Designing an antibody Fv against a hemerythrin family protein

The target is a hemerythrin family protein from Bacteroidia, possibly one domain of a longer chain. The site is a helical surface rich in acidic side chains, with lysines and tyrosines among them.

Target sequence: MIVKWTEELTVKNEKLDAEHQKWIQILNNFYEGLRDNKPKESLLELIQEMYDYTKYHFASEEEYMKSVNYPRLAEHQEKHRYFEGRIKEFYDRINDGKLVVSLEVTNFLKTWLINHIKGEDQQYSAHKG

Starting Fv: VH: QVQLTESGPGLVAPSQSLSITCTVSGFSLTNYDVHWVRQPPGKGLEWLVVIEYNGKKHYNSALKSRLSISKDNSKSQVFLKMNSLQTDDTAMYYCARLFFRGYWGQGTTLTVSS VL: DIELTQSPATLSVTPGDSVSLSCRASQSVSSVLHWYQQKSHESPRLLIKYASESMSGIPSRFSGSGSGTDFTLSINSVETEDFGMYFCQQSRHYPWTFGGGTKLEIK

The two are predicted to dock like this:
Amino acid sequence: MIVKWTEELTVKNEKLDAEHQKWIQILNNFYEGLRDNKPKESLLELIQEMYDYTKYHFASEEEYMKSVNYPRLAEHQEKHRYFEGRIKEFYDRINDGKLVVSLEVTNFLKTWLINHIKGEDQQYSAHKG
Amino acid sequence: QVQLTESGPGLVAPSQSLSITCTVSGFSLTNYDVHWVRQPPGKGLEWLVVIEYNGKKHYNSALKSRLSISKDNSKSQVFLKMNSLQTDDTAMYYCARLFFRGYWGQGTTLTVSS
Amino acid sequence: DIELTQSPATLSVTPGDSVSLSCRASQSVSSVLHWYQQKSHESPRLLIKYASESMSGIPSRFSGSGSGTDFTLSINSVETEDFGMYFCQQSRHYPWTFGGGTKLEIK
């Protein structure tokens, strides 16, 4: 387990908190696969799950931010597209043999995910609609 | 290799209870959600219930009062129970890992008949 | 609950025809709608996820489109192996729901 959910990560929204917890679980599954020396094909499947869930979760956040008229929605969406693009890039490079799956990839995903929840996501949580 | 296998009683009388076990392999129940879906003969698919990786549960609204779900992570087993069976509960029952690569069991048939 | 309405209930087609299957949601599911194929005596098979993303190994003649409440599965030049049931499924909101299905028959 590379990340553990704590109540300090809450955005005070039950649905979005549950999604953040699932997102963390998917990241931990990828870390465990790497730690356990799973084959490349299994690791690519875990990265695909991370990518798919990231898109699913970002859609939820963007719908929420729209529903509360969050004024910095477009800026937040740019950060979402950046991370989606980075995960896609990792997948493509690993699939093409141009990147070996490593803790460096995992640490990037962890650091970005945690900083996003603690930083940008707290801003929409604090917004009064 | 991800596999899910259902095991159930086959034939049950009306008003009785159903108990079906899903045994999984190739993944841990602490990492993935498991869903139950049923299909009456010649009809469509009906989502029943999920037990999530962390034990949280969500139910089909119409069936919630009759359904319960549990799991034993160490045995890689998920348990579905349904009370007060009626003939229209006759169906194929599947367990599945749906997120985001549909892995389905082969299904087990339940017939509810007097 | 989100109701998914599929139409038509049955499509009878000749191999080589192109067809479109419709799925309409009672409220927005964004793009979180998936298409399954089910052949007789088999478990469902995921074809398209997130409205338009084909699963690995799915023939290119299958494609999906749509967002919000209106979704389409298109099969360009139907082959005899394509007959069976097609279901849409939303996973945007619990409880998850399936559409009633479209039966594709080869005649």

All structures and outcomes here are model predictions, and none comes from an experiment. Residues are numbered sequentially along each chain, not by an antibody scheme. Binder residues are marked VH or VL, and unmarked ones belong to the target. Each trial is compared with the baseline, the best design up to that point.

1. VL K49H/R92E is predicted to diminish binding sharply. In the baseline, framework residue VL K49 forms a salt bridge with target D52, while VL R92 in CDR-L3 pairs with E63 and hydrogen-bonds to S60. The variant has no reliable placement, so its contacts are unknown. Histidine is mostly neutral and glutamate could repel E63, so either mutation might be responsible.

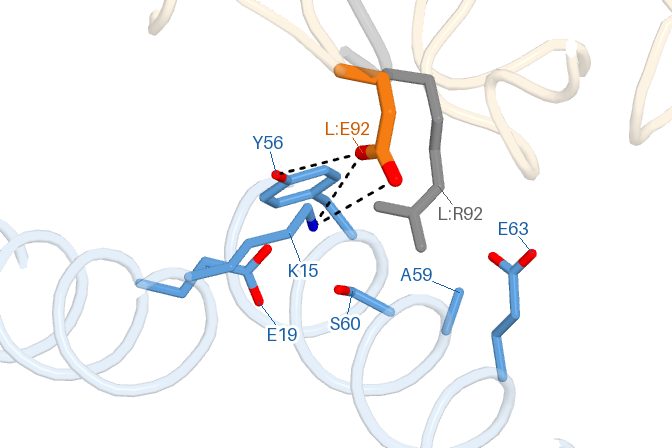
VL R92E beside target K15, S60 and E63, with the old side chain gray, the new one orange and target residues blue. Only one of the repeated predictions is pictured each time, with dashes for its possible hydrogen bonds; only those that persist from model to model count as bonds in the text.

2. VH D33K/N54H is far less likely to bind, by the model. VH D33 in CDR-H1 makes a salt bridge with target K22, whereas VH N54 in CDR-H2 has no consistent partner. The model cannot settle on a pose for the variant. Setting a lysine opposite a lysine is the natural suspect, though it is not tested alone.

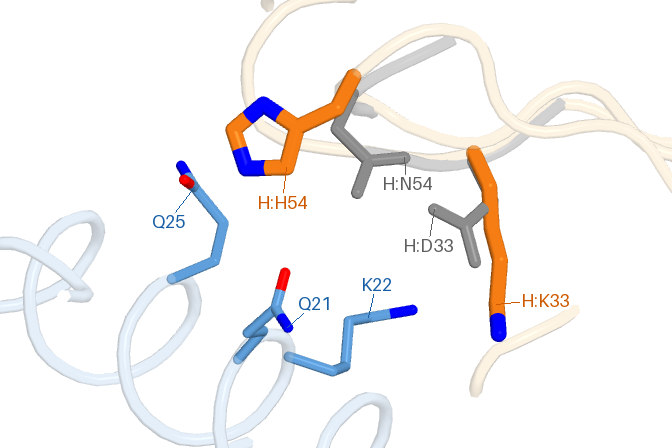
VH D33K/N54H, laid onto the baseline pose, near target Q21, K22 and Q25.

3. VH T30F/Y32W is predicted to destabilize the complex severely. In CDR-H1, VH T30 only grazes target Q25, and VH Y32 rests against E49 and hydrogen-bonds to it. Both replacements are bulkier, and tryptophan lacks the tyrosine hydroxyl. Crowding or a lost hydrogen bond is plausible, but the new pose is too uncertain to tell.

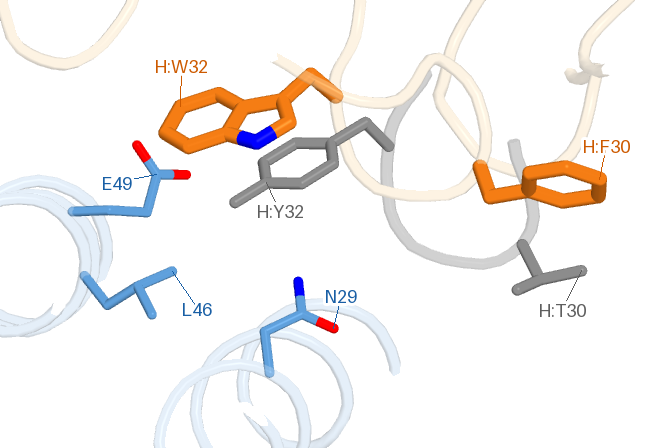
VH T30F/Y32W with target N29, L46 and E49.

4. With VH Y103R and VL V32P, the model makes binding much less likely. VH Y103 in CDR-H3 hydrogen-bonds to target E45, and VL V32 in CDR-L1 lies against Y56. Arginine could in principle pair with E45, but no trustworthy complex emerges. Proline restricts the backbone and might distort its loop, although the two effects cannot be separated.

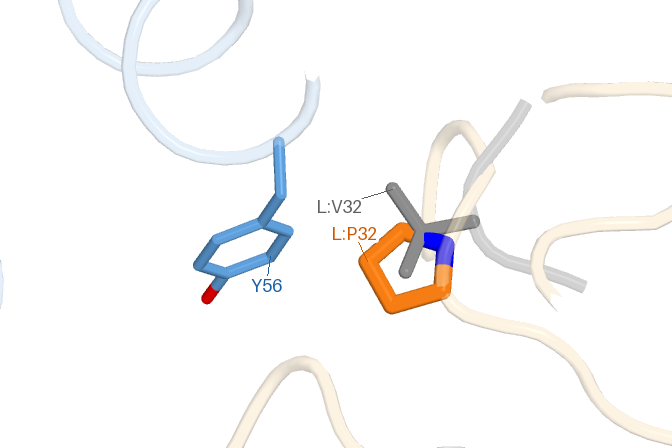
VL V32P next to target Y56.

5. VH Y53V/F99A is predicted to diminish binding greatly. VH Y53 in CDR-H2 covers target K22 and Q25, and VH F99 in CDR-H3 meets target Y53 and Y56. The variant cannot be docked with confidence. Removing both rings probably gives up too much buried surface, since valine and alanine cannot fill the same space.

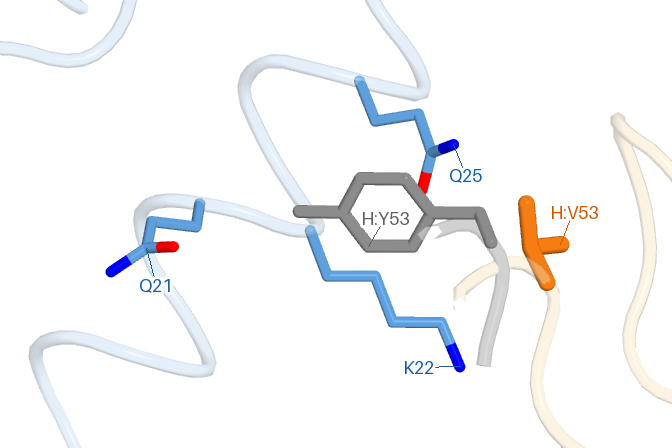
VH Y53V near target Q21, K22 and Q25.

6. Combining VH Y32W with VL K49R is predicted to destabilize the complex badly. The original residues engage target E49 and D52, respectively, and the variant's contacts cannot be read reliably. Arginine keeps the positive charge, though in a different shape. VH Y32W is shared with trial 3, which casts suspicion on the tryptophan without isolating it.

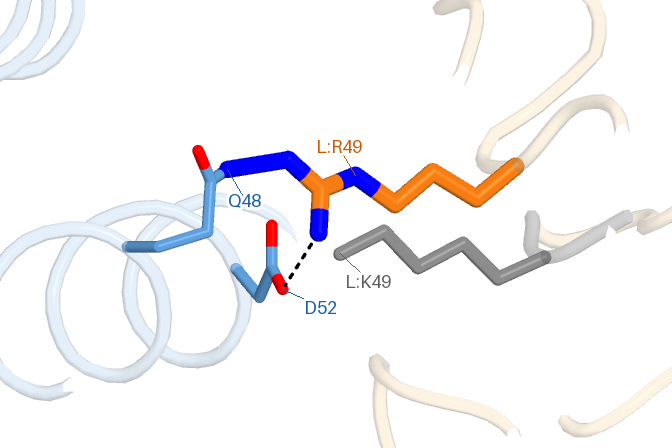
VL K49R beside target Q48 and D52.

7. VH Y103W leaves predicted binding about the same, and the baseline stays. The tyrosine's hydrogen bond to target E45 gives way to a glancing contact, and VH R97 also loses its salt bridge to E45. These links appear dispensable, at least with a large aromatic still in place.

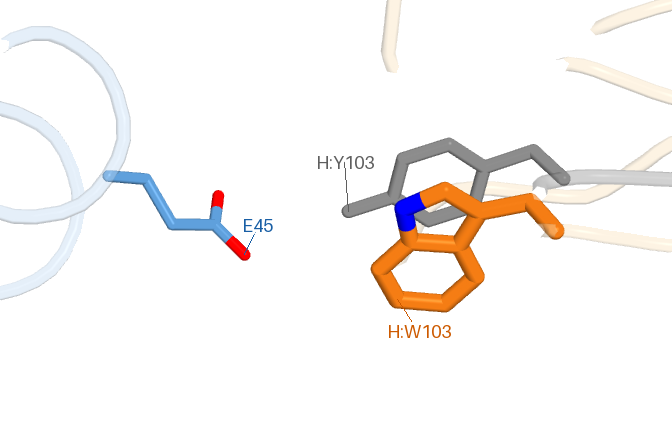
VH Y103W next to target E45.

8. The pair VH Y53R and VL R92P is less likely to bind, by the model. VH R53 keeps the contacts with target K22 and Q25, reaches I26 and forms a salt bridge with E49, but brings its charge close to that of K22. VL P92 gives up S60 and E63, making only a backbone hydrogen bond to K15. Elsewhere, VH E52 gains a salt bridge with K22, while VH N31 and VH Y32 lose hydrogen bonds to Q25 and E49. The new salt bridges apparently do not repay the disruption.

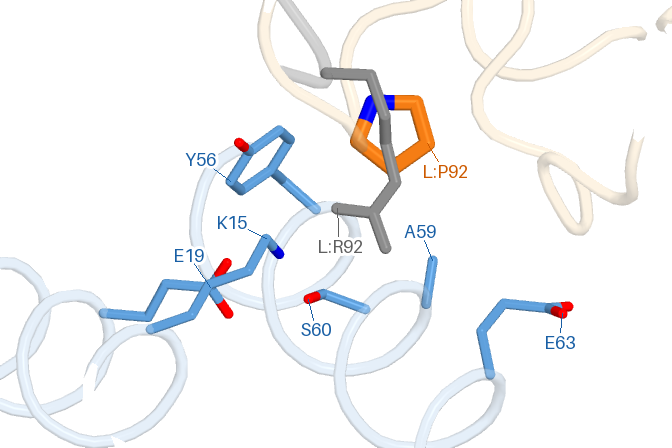
VL R92P among target K15, Y56, S60 and E63.

9. A steep fall in binding is predicted for VH R97N/R101L. Both positions lie in CDR-H3, where VH R97 bridges to target E45 and E49 and VH R101 just brushes E45. No dependable pose remains. Stripping positive charge from a loop facing glutamates is a likely cause, though neither arginine is tested separately.

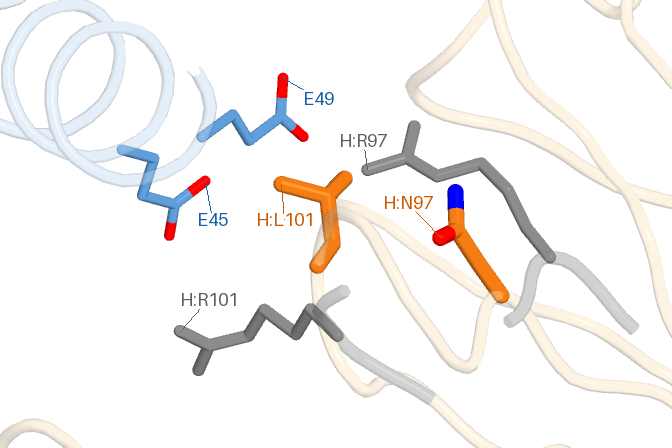
VH R97N/R101L facing target E45 and E49.

10. VH K57T with VL E53Q makes no clear difference to the predicted stability of the complex, and neither is kept. VH position 57 has no lasting target contact with either side chain. In CDR-L2, VL E53 pairs with target K55 but sits near the like-charged D52, and glutamine only skims them. VL Y50 also loses its hydrogen bond to the D52 backbone. The lost attractions and relieved repulsion may roughly cancel.

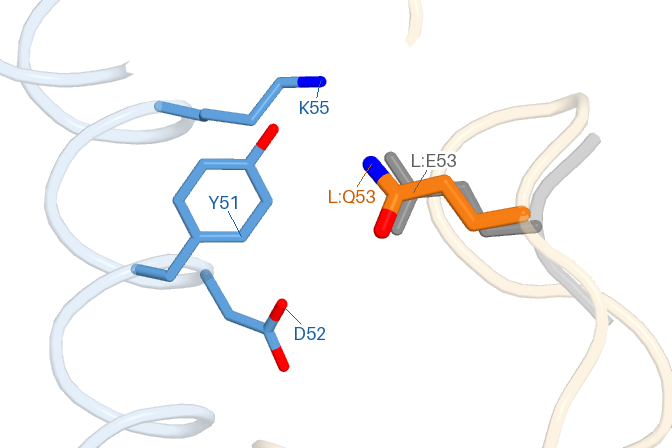
VL E53Q near target D52 and K55.

11. VH Y53F is predicted to boost binding and becomes the baseline. Phenylalanine lies against target K22 and Q25 just as tyrosine does, so the contacts alone do not explain the gain. The only chemical difference is the hydroxyl. Perhaps a plain ring suits the methylene groups of these side chains, without a polar group that must shed water.

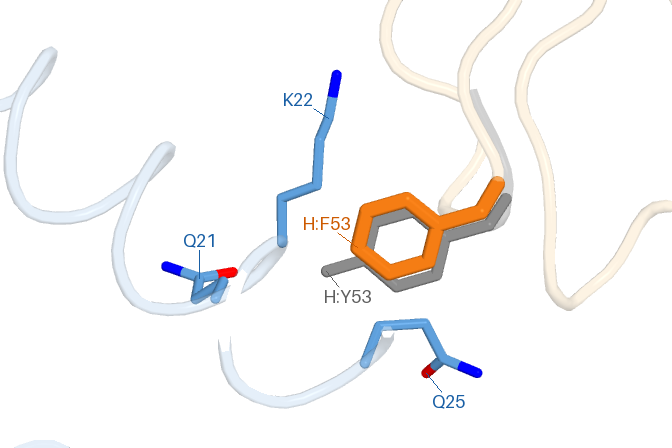
VH Y53F against target Q21, K22 and Q25.

12. VL S31T/K49Y is predicted to stabilize the complex, and both mutations are carried forward. VL position 31 stays clear of the target. VL Y49 replaces the salt bridge to target D52 with a hydrogen bond and still leans on that residue. Around it, VH R101 picks up a salt bridge with D52, VL R92 gains one with E19, and VL Y50 gains contact with Y56. VL E53 loses both its repulsion from D52 and its pairing with K55. The tyrosine is the likelier contributor, although it is not isolated, and D52 evidently does not require a positive charge at this position.

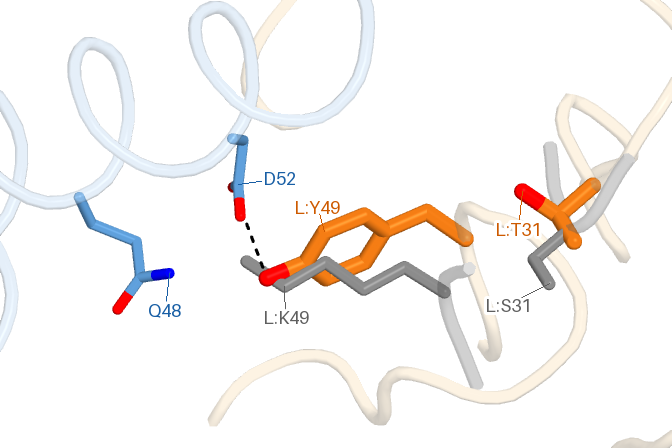
VL S31T/K49Y with target Q48 and D52.

13. By the model, VL H93L is far less likely to bind. The CDR-L3 histidine has no regular target partner, whereas leucine contacts K15. VH R101 also gains contact with Q48, and VL E53 regains its salt bridge to K55. These additions do not explain the loss, a reminder that more contacts need not mean a better design.

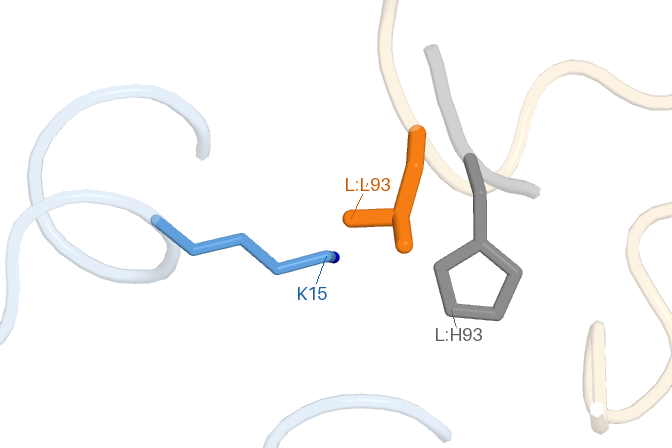
VL H93L beside target K15.

14. VL S30L/V32A is predicted to boost binding, giving a new baseline. In CDR-L1, VL L30 reaches target S60 and E63, where serine makes no stable contact, and the smaller VL A32 still touches Y56. VL R92 loses its salt bridge to E63, while VH R101 gains one to E45 and VL E53 to K55. Leucine may add useful buried surface and alanine may ease the fit, but the credit belongs to the pair.

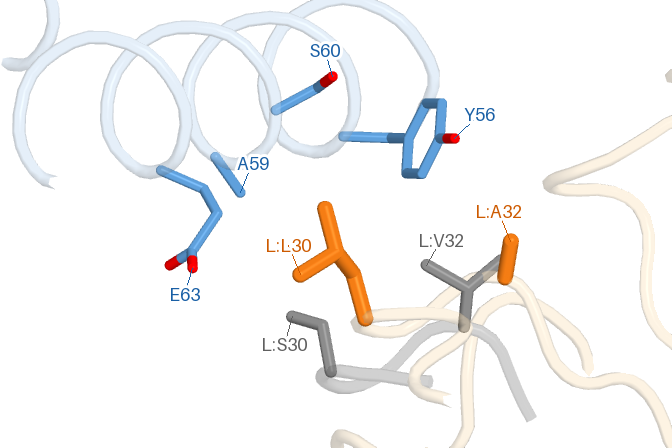
VL S30L/V32A near target Y56, S60 and E63.

15. Together, VH F53W and VL R92L are predicted to destabilize the complex heavily. VH F53 covers target K22 and Q25. In this baseline VL R92 lies along K15, forms a salt bridge with E19 and hydrogen-bonds to Y56 and S60. The variant's placement is unresolved. Leucine cannot make those polar side-chain bonds, and tryptophan may be too large for its spot.

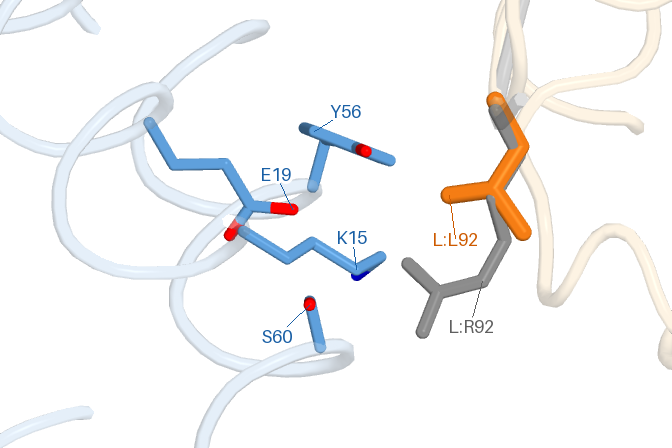
VL R92L among target K15, E19, Y56 and S60.

16. VL Y50T is about as likely to bind as the baseline, by the model, and is not adopted. The CDR-L2 tyrosine rests on target D52 and Y56, while threonine engages neither. VH F100 gains contact with Y56, which may compensate, though it loses I26, and VH E52 and VH F99 let go of K22.

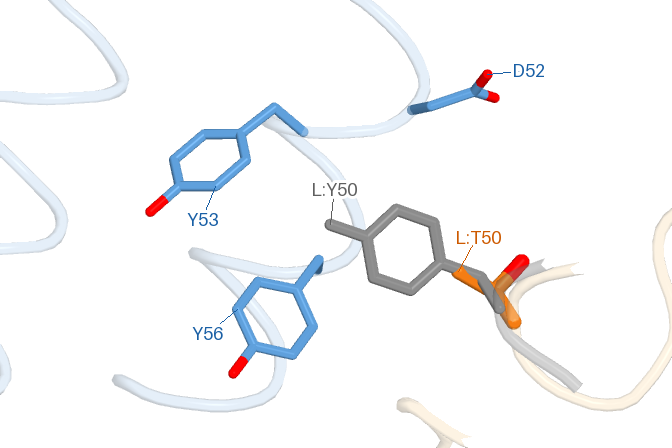
VL Y50T near target D52, Y53 and Y56.

The best design is the one from trial 14, carrying VH Y53F and VL S30L/S31T/V32A/K49Y. It is predicted to bind far better than the starting Fv, with a confidently modelled interface.

Final Fv: VH: QVQLTESGPGLVAPSQSLSITCTVSGFSLTNYDVHWVRQPPGKGLEWLVVIEFNGKKHYNSALKSRLSISKDNSKSQVFLKMNSLQTDDTAMYYCARLFFRGYWGQGTTLTVSS VL: DIELTQSPATLSVTPGDSVSLSCRASQSVLTALHWYQQKSHESPRLLIYYASESMSGIPSRFSGSGSGTDFTLSINSVETEDFGMYFCQQSRHYPWTFGGGTKLEIK

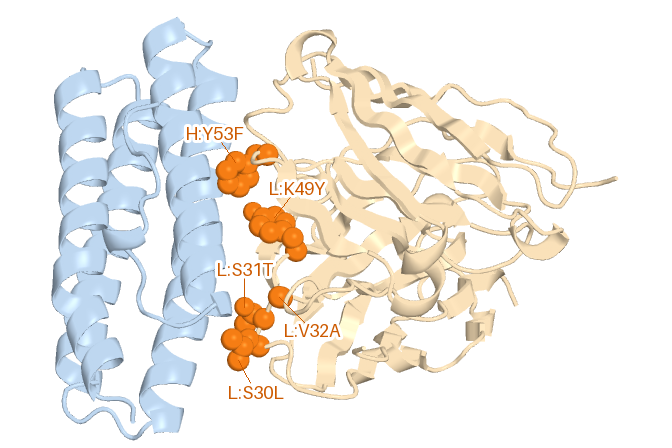
The whole final complex, with the target pale blue, the binder pale orange and side chains that differ from the start as orange spheres.

For this target, the predictions favor aromatic packing surrounded by matched charges. VH F99 and VH F100 lie against target Y53, and phenylalanine is the best residue tried at VH 53, over K22 and Q25. Acidic VH D33 and VH E52 meet K22, while VH R97 and VH R101 meet E49 and E45. VH Y32 adds a hydrogen bond to E49, and VH N31 bonds to Q25, N29 and E32. On the light chain, the favored combination has tyrosine at VL 49 against D52, leucine at VL 30 over S60 and E63, a small residue at VL 32 beside Y56, and arginine at VL 92 reaching E19 and S60. VH 103 tolerates tryptophan and VL 50 tolerates threonine, without predicted gain.

The clearest mutation to avoid is VL H93L, which is predicted to diminish binding sharply on its own. With less certainty, because the evidence comes from paired mutations, the predictions also disfavor positive charge facing K22, removing the CDR-H3 arginines, replacing VL R92, shrinking the rings at VH 53 and VH 99, tryptophan at VH 32 or VH 53, and proline at VL 32.